Side-chain changes in a minibinder against an Enhygromyxa salina AIG2-like protein

The target was a gamma-glutamylcyclotransferase AIG2-like domain-containing protein from Enhygromyxa salina, possibly one domain of the full protein. The site lay on the helices and loops near its C-terminal end, where nonpolar and charged side chains mingle.

Target sequence: MPTYFAYGSNMSRVRLEHRVGVVQSLGRARLSEHRHRFSKLGNDGSGKGNIEPHADASVWGVAYELDDDQFARLTEFESGYRHTVLVVELAASGMSVSASSFVALNIVEALEPRADYIEHYRIGMAEHEIPIDYRRQLLGTLAHLLG

Starting binder sequence: KSKYFGMTLKDIKELFEKAKSSPDDEEEYEKYLSLLDEVFFDFIIAYLKKKEDDDDDDDDFDDDDDDEEEEYIKEVLRVIFAYFQAVQ

All structures and effects on binding were computed, not measured. In the starting 88-residue binder, helix 2 (including positions 30 to 52) and helix 3 (including positions 74 to 84) faced the target. Residues numbered 112 or higher belong to the target, and all others named here to the binder. Each trial was made from, and compared with, the best design up to that point, termed the reference.

Trial 1. Following L77→P/R78→L, predicted binding to the target was reduced. Both original helix 3 residues had rested against target L146, and neither replacement kept a stable contact. Proline lacks the backbone NH that a helix uses for hydrogen bonding and may have distorted helix 3, although its effect was not separated from that of R78→L. The pair was discarded.

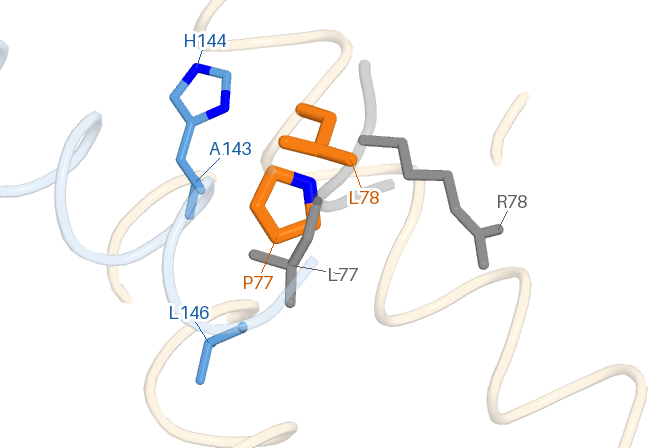
L77→P/R78→L near target A143, H144 and L146, with old side chains in gray, new ones in orange and target residues in blue. Each close-up shows one of several predicted models, with close polar atoms joined by dashes; the description keeps to bonds found in a majority of the models.

Trial 2. With F41→W/F81→Q, the modelled binder appeared to bind just as tightly. W41 kept the phenylalanine's contacts with target I118, R122, M125 and L139 and also reached L142. Q81 gave up the packing of F81 against G140, L142, A143 and L146. A gain at one position may have offset a loss at the other, or both may have mattered little. The reference was unchanged.

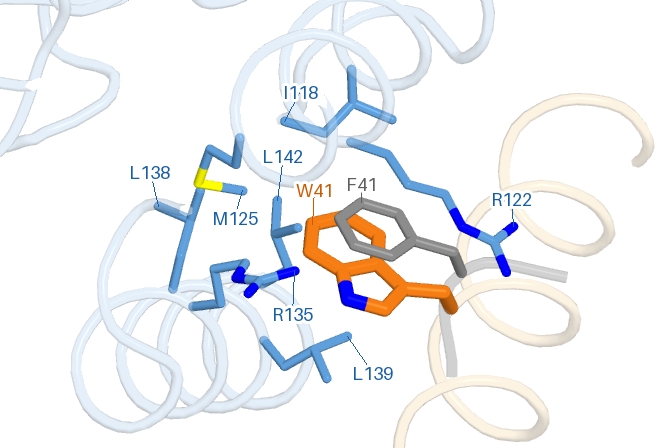
F41→W with target I118, R122, M125, L139 and L142.

Trial 3. With E30→F/D42→W, computed binding held steady. Position 30 only grazed target I132 with either side chain, while W42 lost the salt bridge from D42 to target R122 and found no lasting partner. Neither new ring packed against the target, and the salt bridge seemed dispensable in this setting. Neither change was kept.

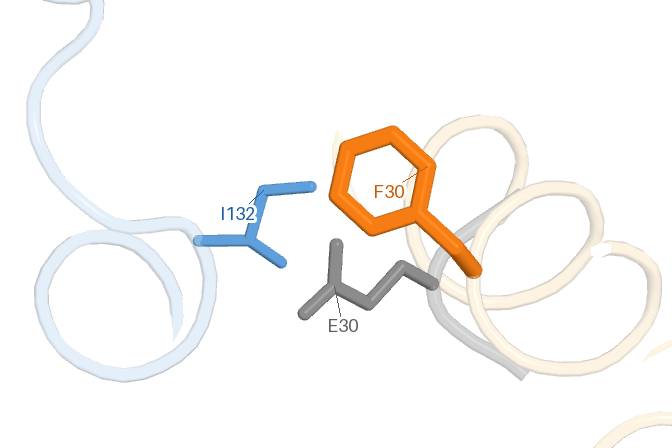
E30→F beside target I132.

Trial 4. The F84→R variant was predicted to bind much like the reference. F84, on helix 3, had lain against target R136 and L139, whereas arginine met G140. Elsewhere, binder F40 reached R136 and I44 reached L142. An aromatic ring thus seemed unnecessary at position 84, but the change was not adopted.

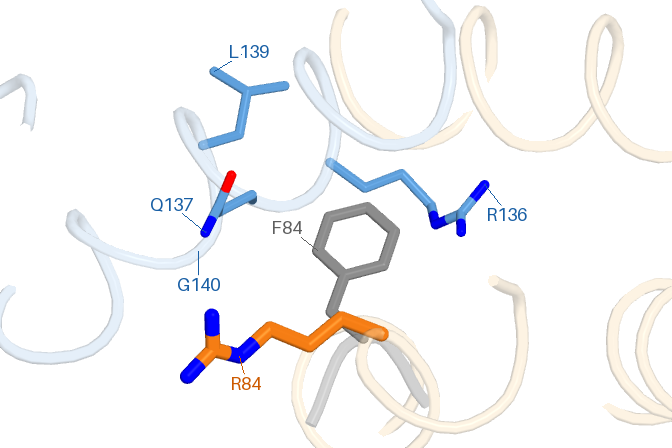
F84→R with target R136, Q137, L139 and G140.

Trial 5. Following Y47→F/F84→L, predicted binding was essentially unaltered. Without the hydroxyl, position 47 lost its hydrogen bond to the backbone of target L145, but the ring still lay against L145 and L146. The smaller L84 kept contact with R136 and lost L139. These losses were tolerated together, and the reference stayed in place.

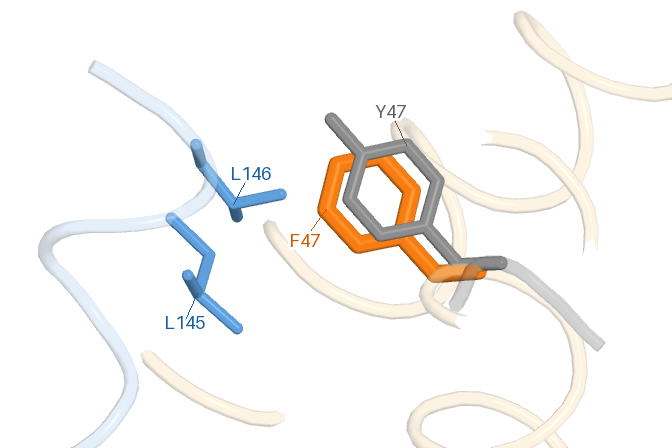
Y47→F beside target L145 and L146.

Trial 6. With L33→D, the binder was expected to hold the target about as tightly as before. A nonpolar contact with target I132 gave way to a salt bridge with R136 and a hydrogen bond from the binder backbone to that arginine. The exchange was apparently an even one and was not carried forward.

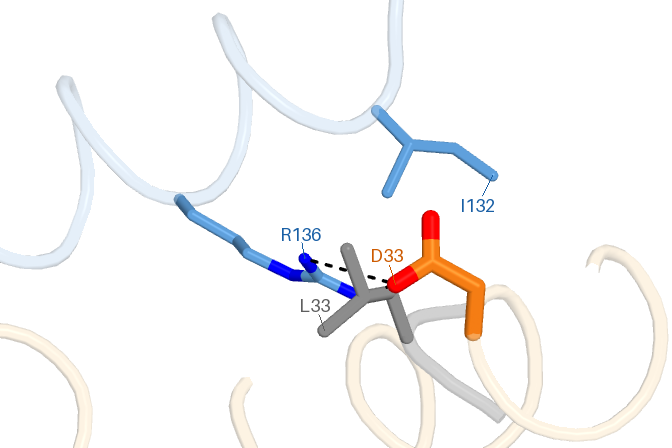
L33→D with target I132 and R136.

Trial 7. With L77→A, modelled binding weakened. Alanine still touched target L146, but binder Y47 lost its hydrogen bond and packing with L145, and L48 left I118, while new contacts formed with R136 and L142. The bulk of leucine may have helped to seat the target's C-terminal end against the binder. L77 was retained.

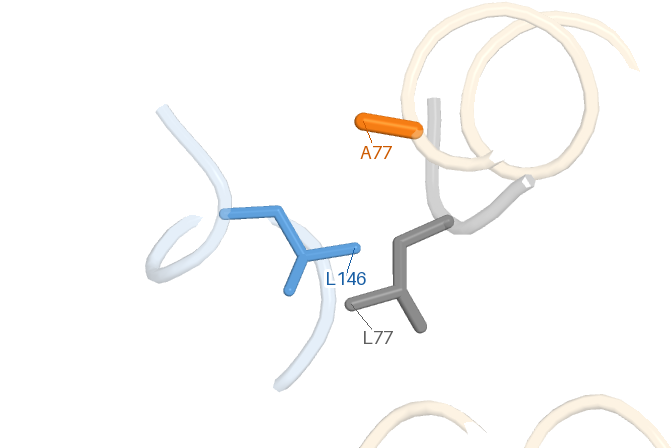
L77→A beside target L146.

Trial 8. The F41→H variant was predicted to bind far more loosely. Phenylalanine had spanned target I118, R122, M125 and L139, whereas histidine kept only R122 and L139. Since tryptophan had preserved all these contacts in trial 2, this largely nonpolar patch probably called for a large hydrophobic ring, which the smaller, more polar imidazole could not replace. The change was rejected.

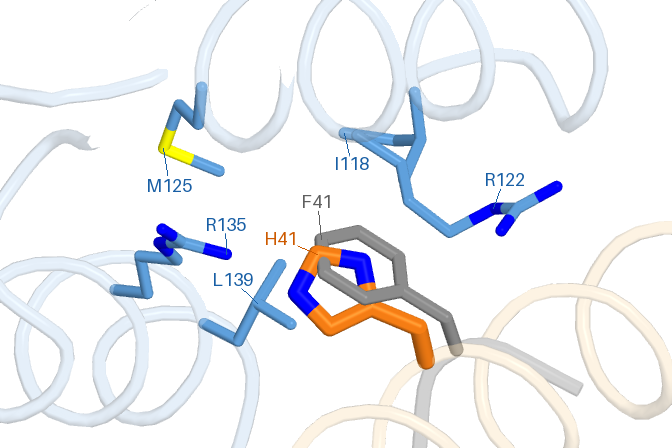
F41→H with target I118, R122, M125 and L139.

Trial 9. Following L33→I/L77→Y, computed binding was reduced. I33 left target I132 and only brushed R136. Y77 traded packing against L146 for contact with G147 and hydrogen bonds to the backbones of A143 and G147. Binder Y47 again lost L145, as in trials 1 and 7. This suggested that leucine fitted position 77 best, though a cost from I33 could not be excluded. Both changes were dropped.

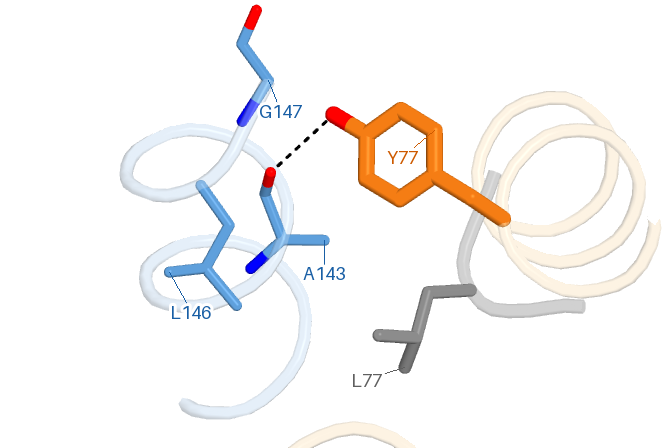
L77→Y with target A143, L146 and G147.

Trial 10. With D42→Q/F81→W, the modelled binder appeared to bind less tightly. Neutral Q42 could not form the salt bridge to target R122, and W81 kept G140 and A143 but lost L142 and L146. Loss of that bridge had been tolerated in trial 3, so a poor fit of the bulky indole was plausible, although it was not tested alone. The reference stood.

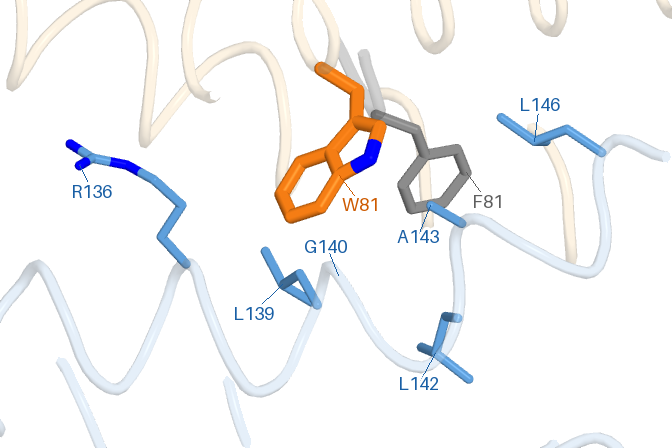
F81→W with target G140, L142, A143 and L146.

Trial 11. With D42→W/I45→Y, predicted binding stayed level. W42 lay against target R122 in place of the salt bridge, and Y45 kept E119 while exchanging I118 for A115. Binder D37 gained a salt bridge to R136, but F41 lost M125 and L48 lost I118. The larger rings seemed to redistribute contacts without net benefit and were not kept.

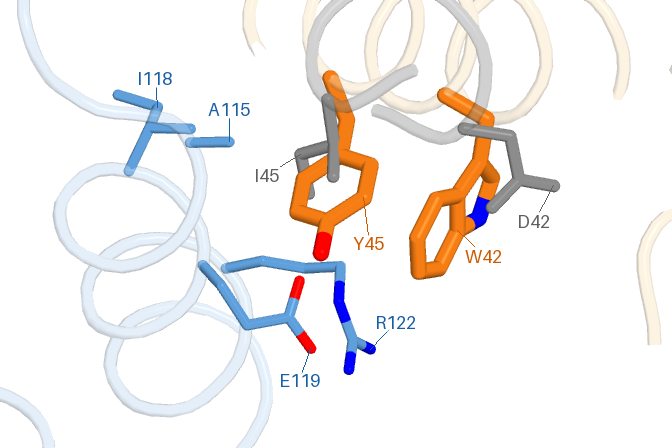
D42→W/I45→Y with target A115, I118, E119 and R122.

Trial 12. The I44→V variant was computed to bind about as well as the reference. Isoleucine had only skimmed target I118, L142 and L145, and valine made similarly faint contact with L139 and L142. Removing a carbon from so lightly engaged a side chain presumably cost little. I44 remained.

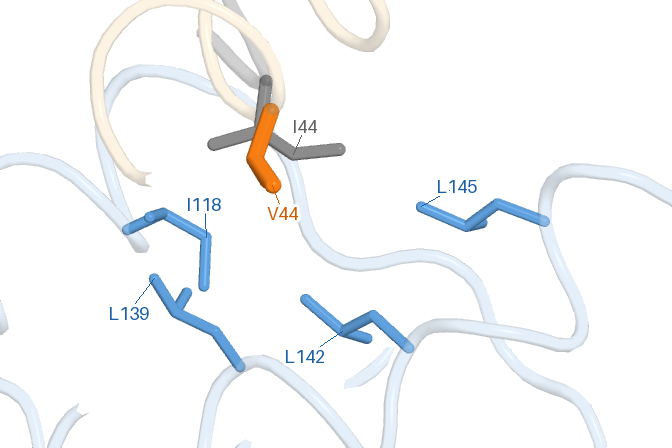
I44→V with target I118, L139, L142 and L145.

Trial 13. Following D37→W/Y47→M, predicted binding was sharply reduced. D37 had scarcely met the target, whereas W37 lay against M125, I132, R135, R136 and L139. M47 lost the tyrosine's hydrogen bond to L145 and its packing against L145 and L146. Loss of that ring, or replacement of an acid by a bulky group beside the target's arginines, could have been responsible. Despite the broad new contact, the pair was rejected.

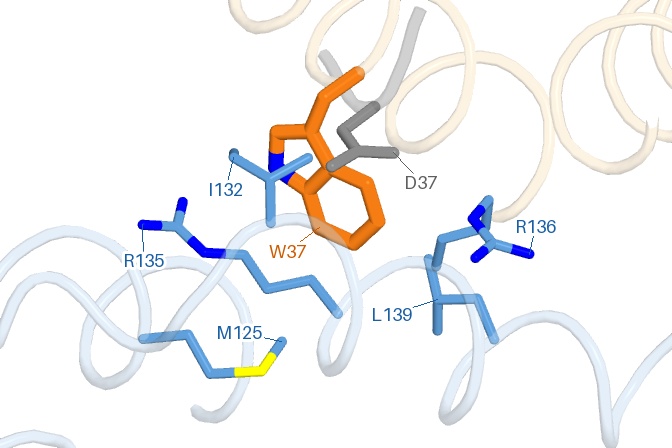
D37→W with target M125, I132, R135, R136 and L139.

Trial 14. With I44→V/Y47→H, the binder was expected to bind less tightly. V44 again made only faint contacts and had been neutral alone, which pointed to position 47. Histidine preserved the hydrogen bond and packing with target L145 but lost L146. Read with trial 5, this suggested that nonpolar contact with L146 mattered more than the hydrogen bond. Neither change was adopted.

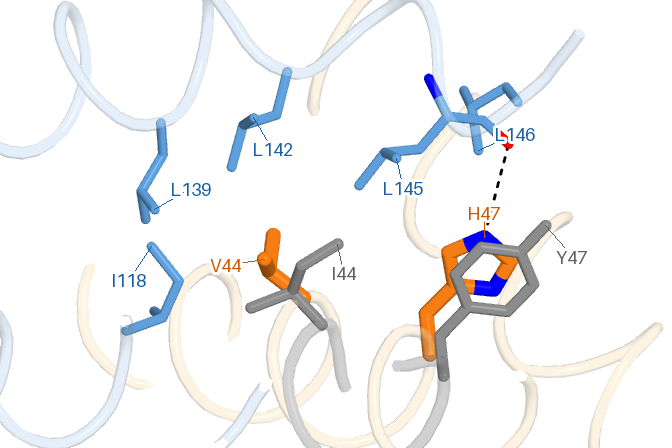
I44→V/Y47→H with target L139, L142, L145 and L146.

Trial 15. With F40→A, predicted binding improved. F40 had rested against target L139, which alanine hardly reached. Instead, binder I44 settled against L139 and L48 gained contact with L145. Removing the ring may have let neighbouring side chains on helix 2 fit the target better. This design became the reference.

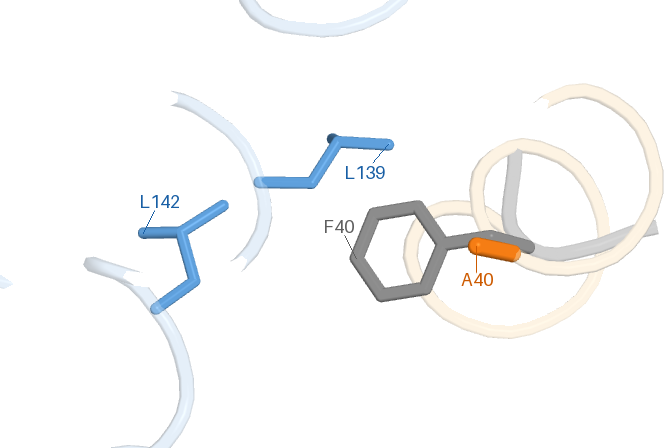
F40→A beside target L139 and L142.

Trial 16. The I80→L/F81→Y variant was predicted to bind more tightly than the new reference. Position 80 had no lasting target contact before or after. Y81 kept G140 and exchanged L142, A143 and L146 for H144, a more polar neighbour that may have suited tyrosine. On helix 2, D37 and A40 met L139 and E38 formed a salt bridge with R135, while I44 lost L139 and Y47 lost its hydrogen bond and packing with L145. The gain could not be assigned to either change alone, and both were carried forward.

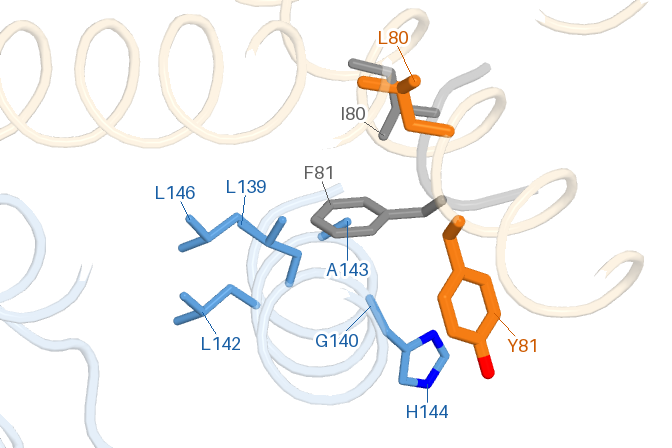
I80→L/F81→Y with target G140, L142, A143, H144 and L146.

Trial 17. Following Y47→F/F84→L, now on the updated reference, computed binding was reduced. F47 kept target L146 and added L145, while L84 again lost L139. Elsewhere, binder F41 lost R135, L48 shifted from L146 to I118, K74 lost G147 and Y81 gained L139. The same pair had been neutral in trial 5, so its effect evidently depended on the changes made since. It was not kept.

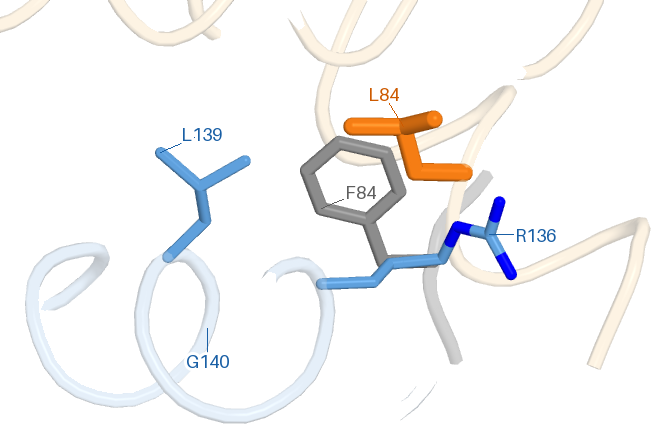
F84→L with target R136, L139 and G140.

Trial 18. With L48→A, the modelled binder appeared to bind far less tightly. Leucine had bridged target P113, A115 and L146, whereas alanine reached only A115. Binder E38 and F41 also lost R135, and new contacts by I44 did not compensate. A large nonpolar side chain was probably needed here to span these separate stretches of the target chain. L48 was retained.

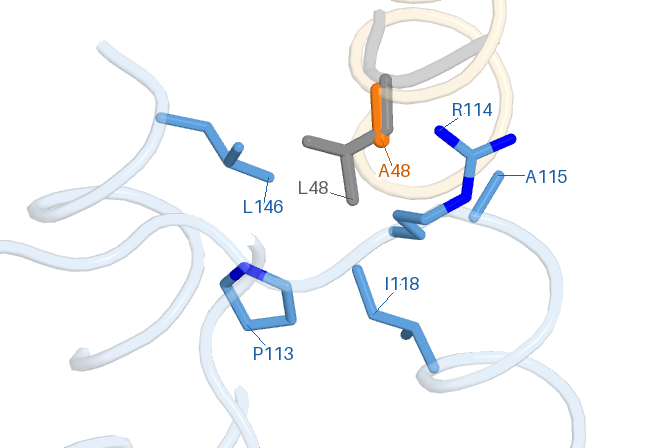
L48→A with target P113, A115, I118 and L146.

The best design overall came from trial 16 and carried F40→A/I80→L/F81→Y. It was predicted to bind far better than the starting binder, and its interface was modelled with confidence.

Final binder sequence: KSKYFGMTLKDIKELFEKAKSSPDDEEEYEKYLSLLDEVAFDFIIAYLKKKEDDDDDDDDFDDDDDDEEEEYIKEVLRVLYAYFQAVQ

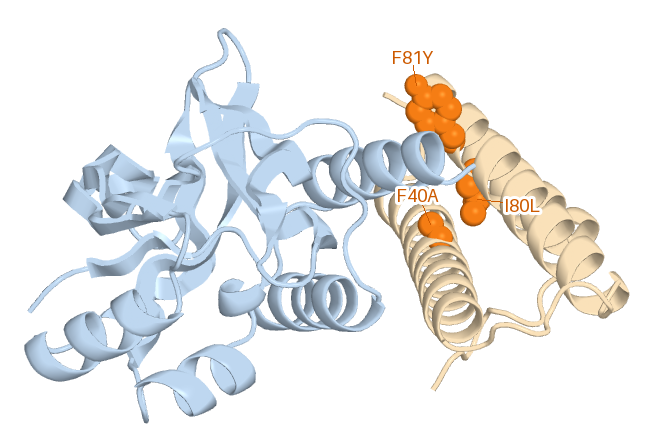
The final complex, with the target in pale blue, the binder in pale orange and the side chains from F40→A/I80→L/F81→Y as orange spheres.

Overall, the predictions favored an interface carried by hydrophobic binder side chains: a large nonpolar ring at 41 against target I118, R122, M125 and L139, leucine at 48 between P113, A115 and L146, and tyrosine at 47 and leucine at 77 against L146. They preferred alanine to phenylalanine at 40, and favored L80 and Y81 as a pair, alongside which Y47 and F84 were best left in place. Around this core, binder D37, E38, D42 and E52 paired with target arginines, although the D42 bridge seemed replaceable. Positions 33 and 44 each tolerated a single change on the starting binder.

The predictions disfavored histidine at 41, alanine at 48 or 77 and, probably, histidine at 47. Proline or tyrosine at 77, methionine at 47 and tryptophan at 37 or 81 also accompanied weaker predicted binding, but were tested only in pairs. Added bulk or extra contacts alone were no reliable route to tighter predicted binding.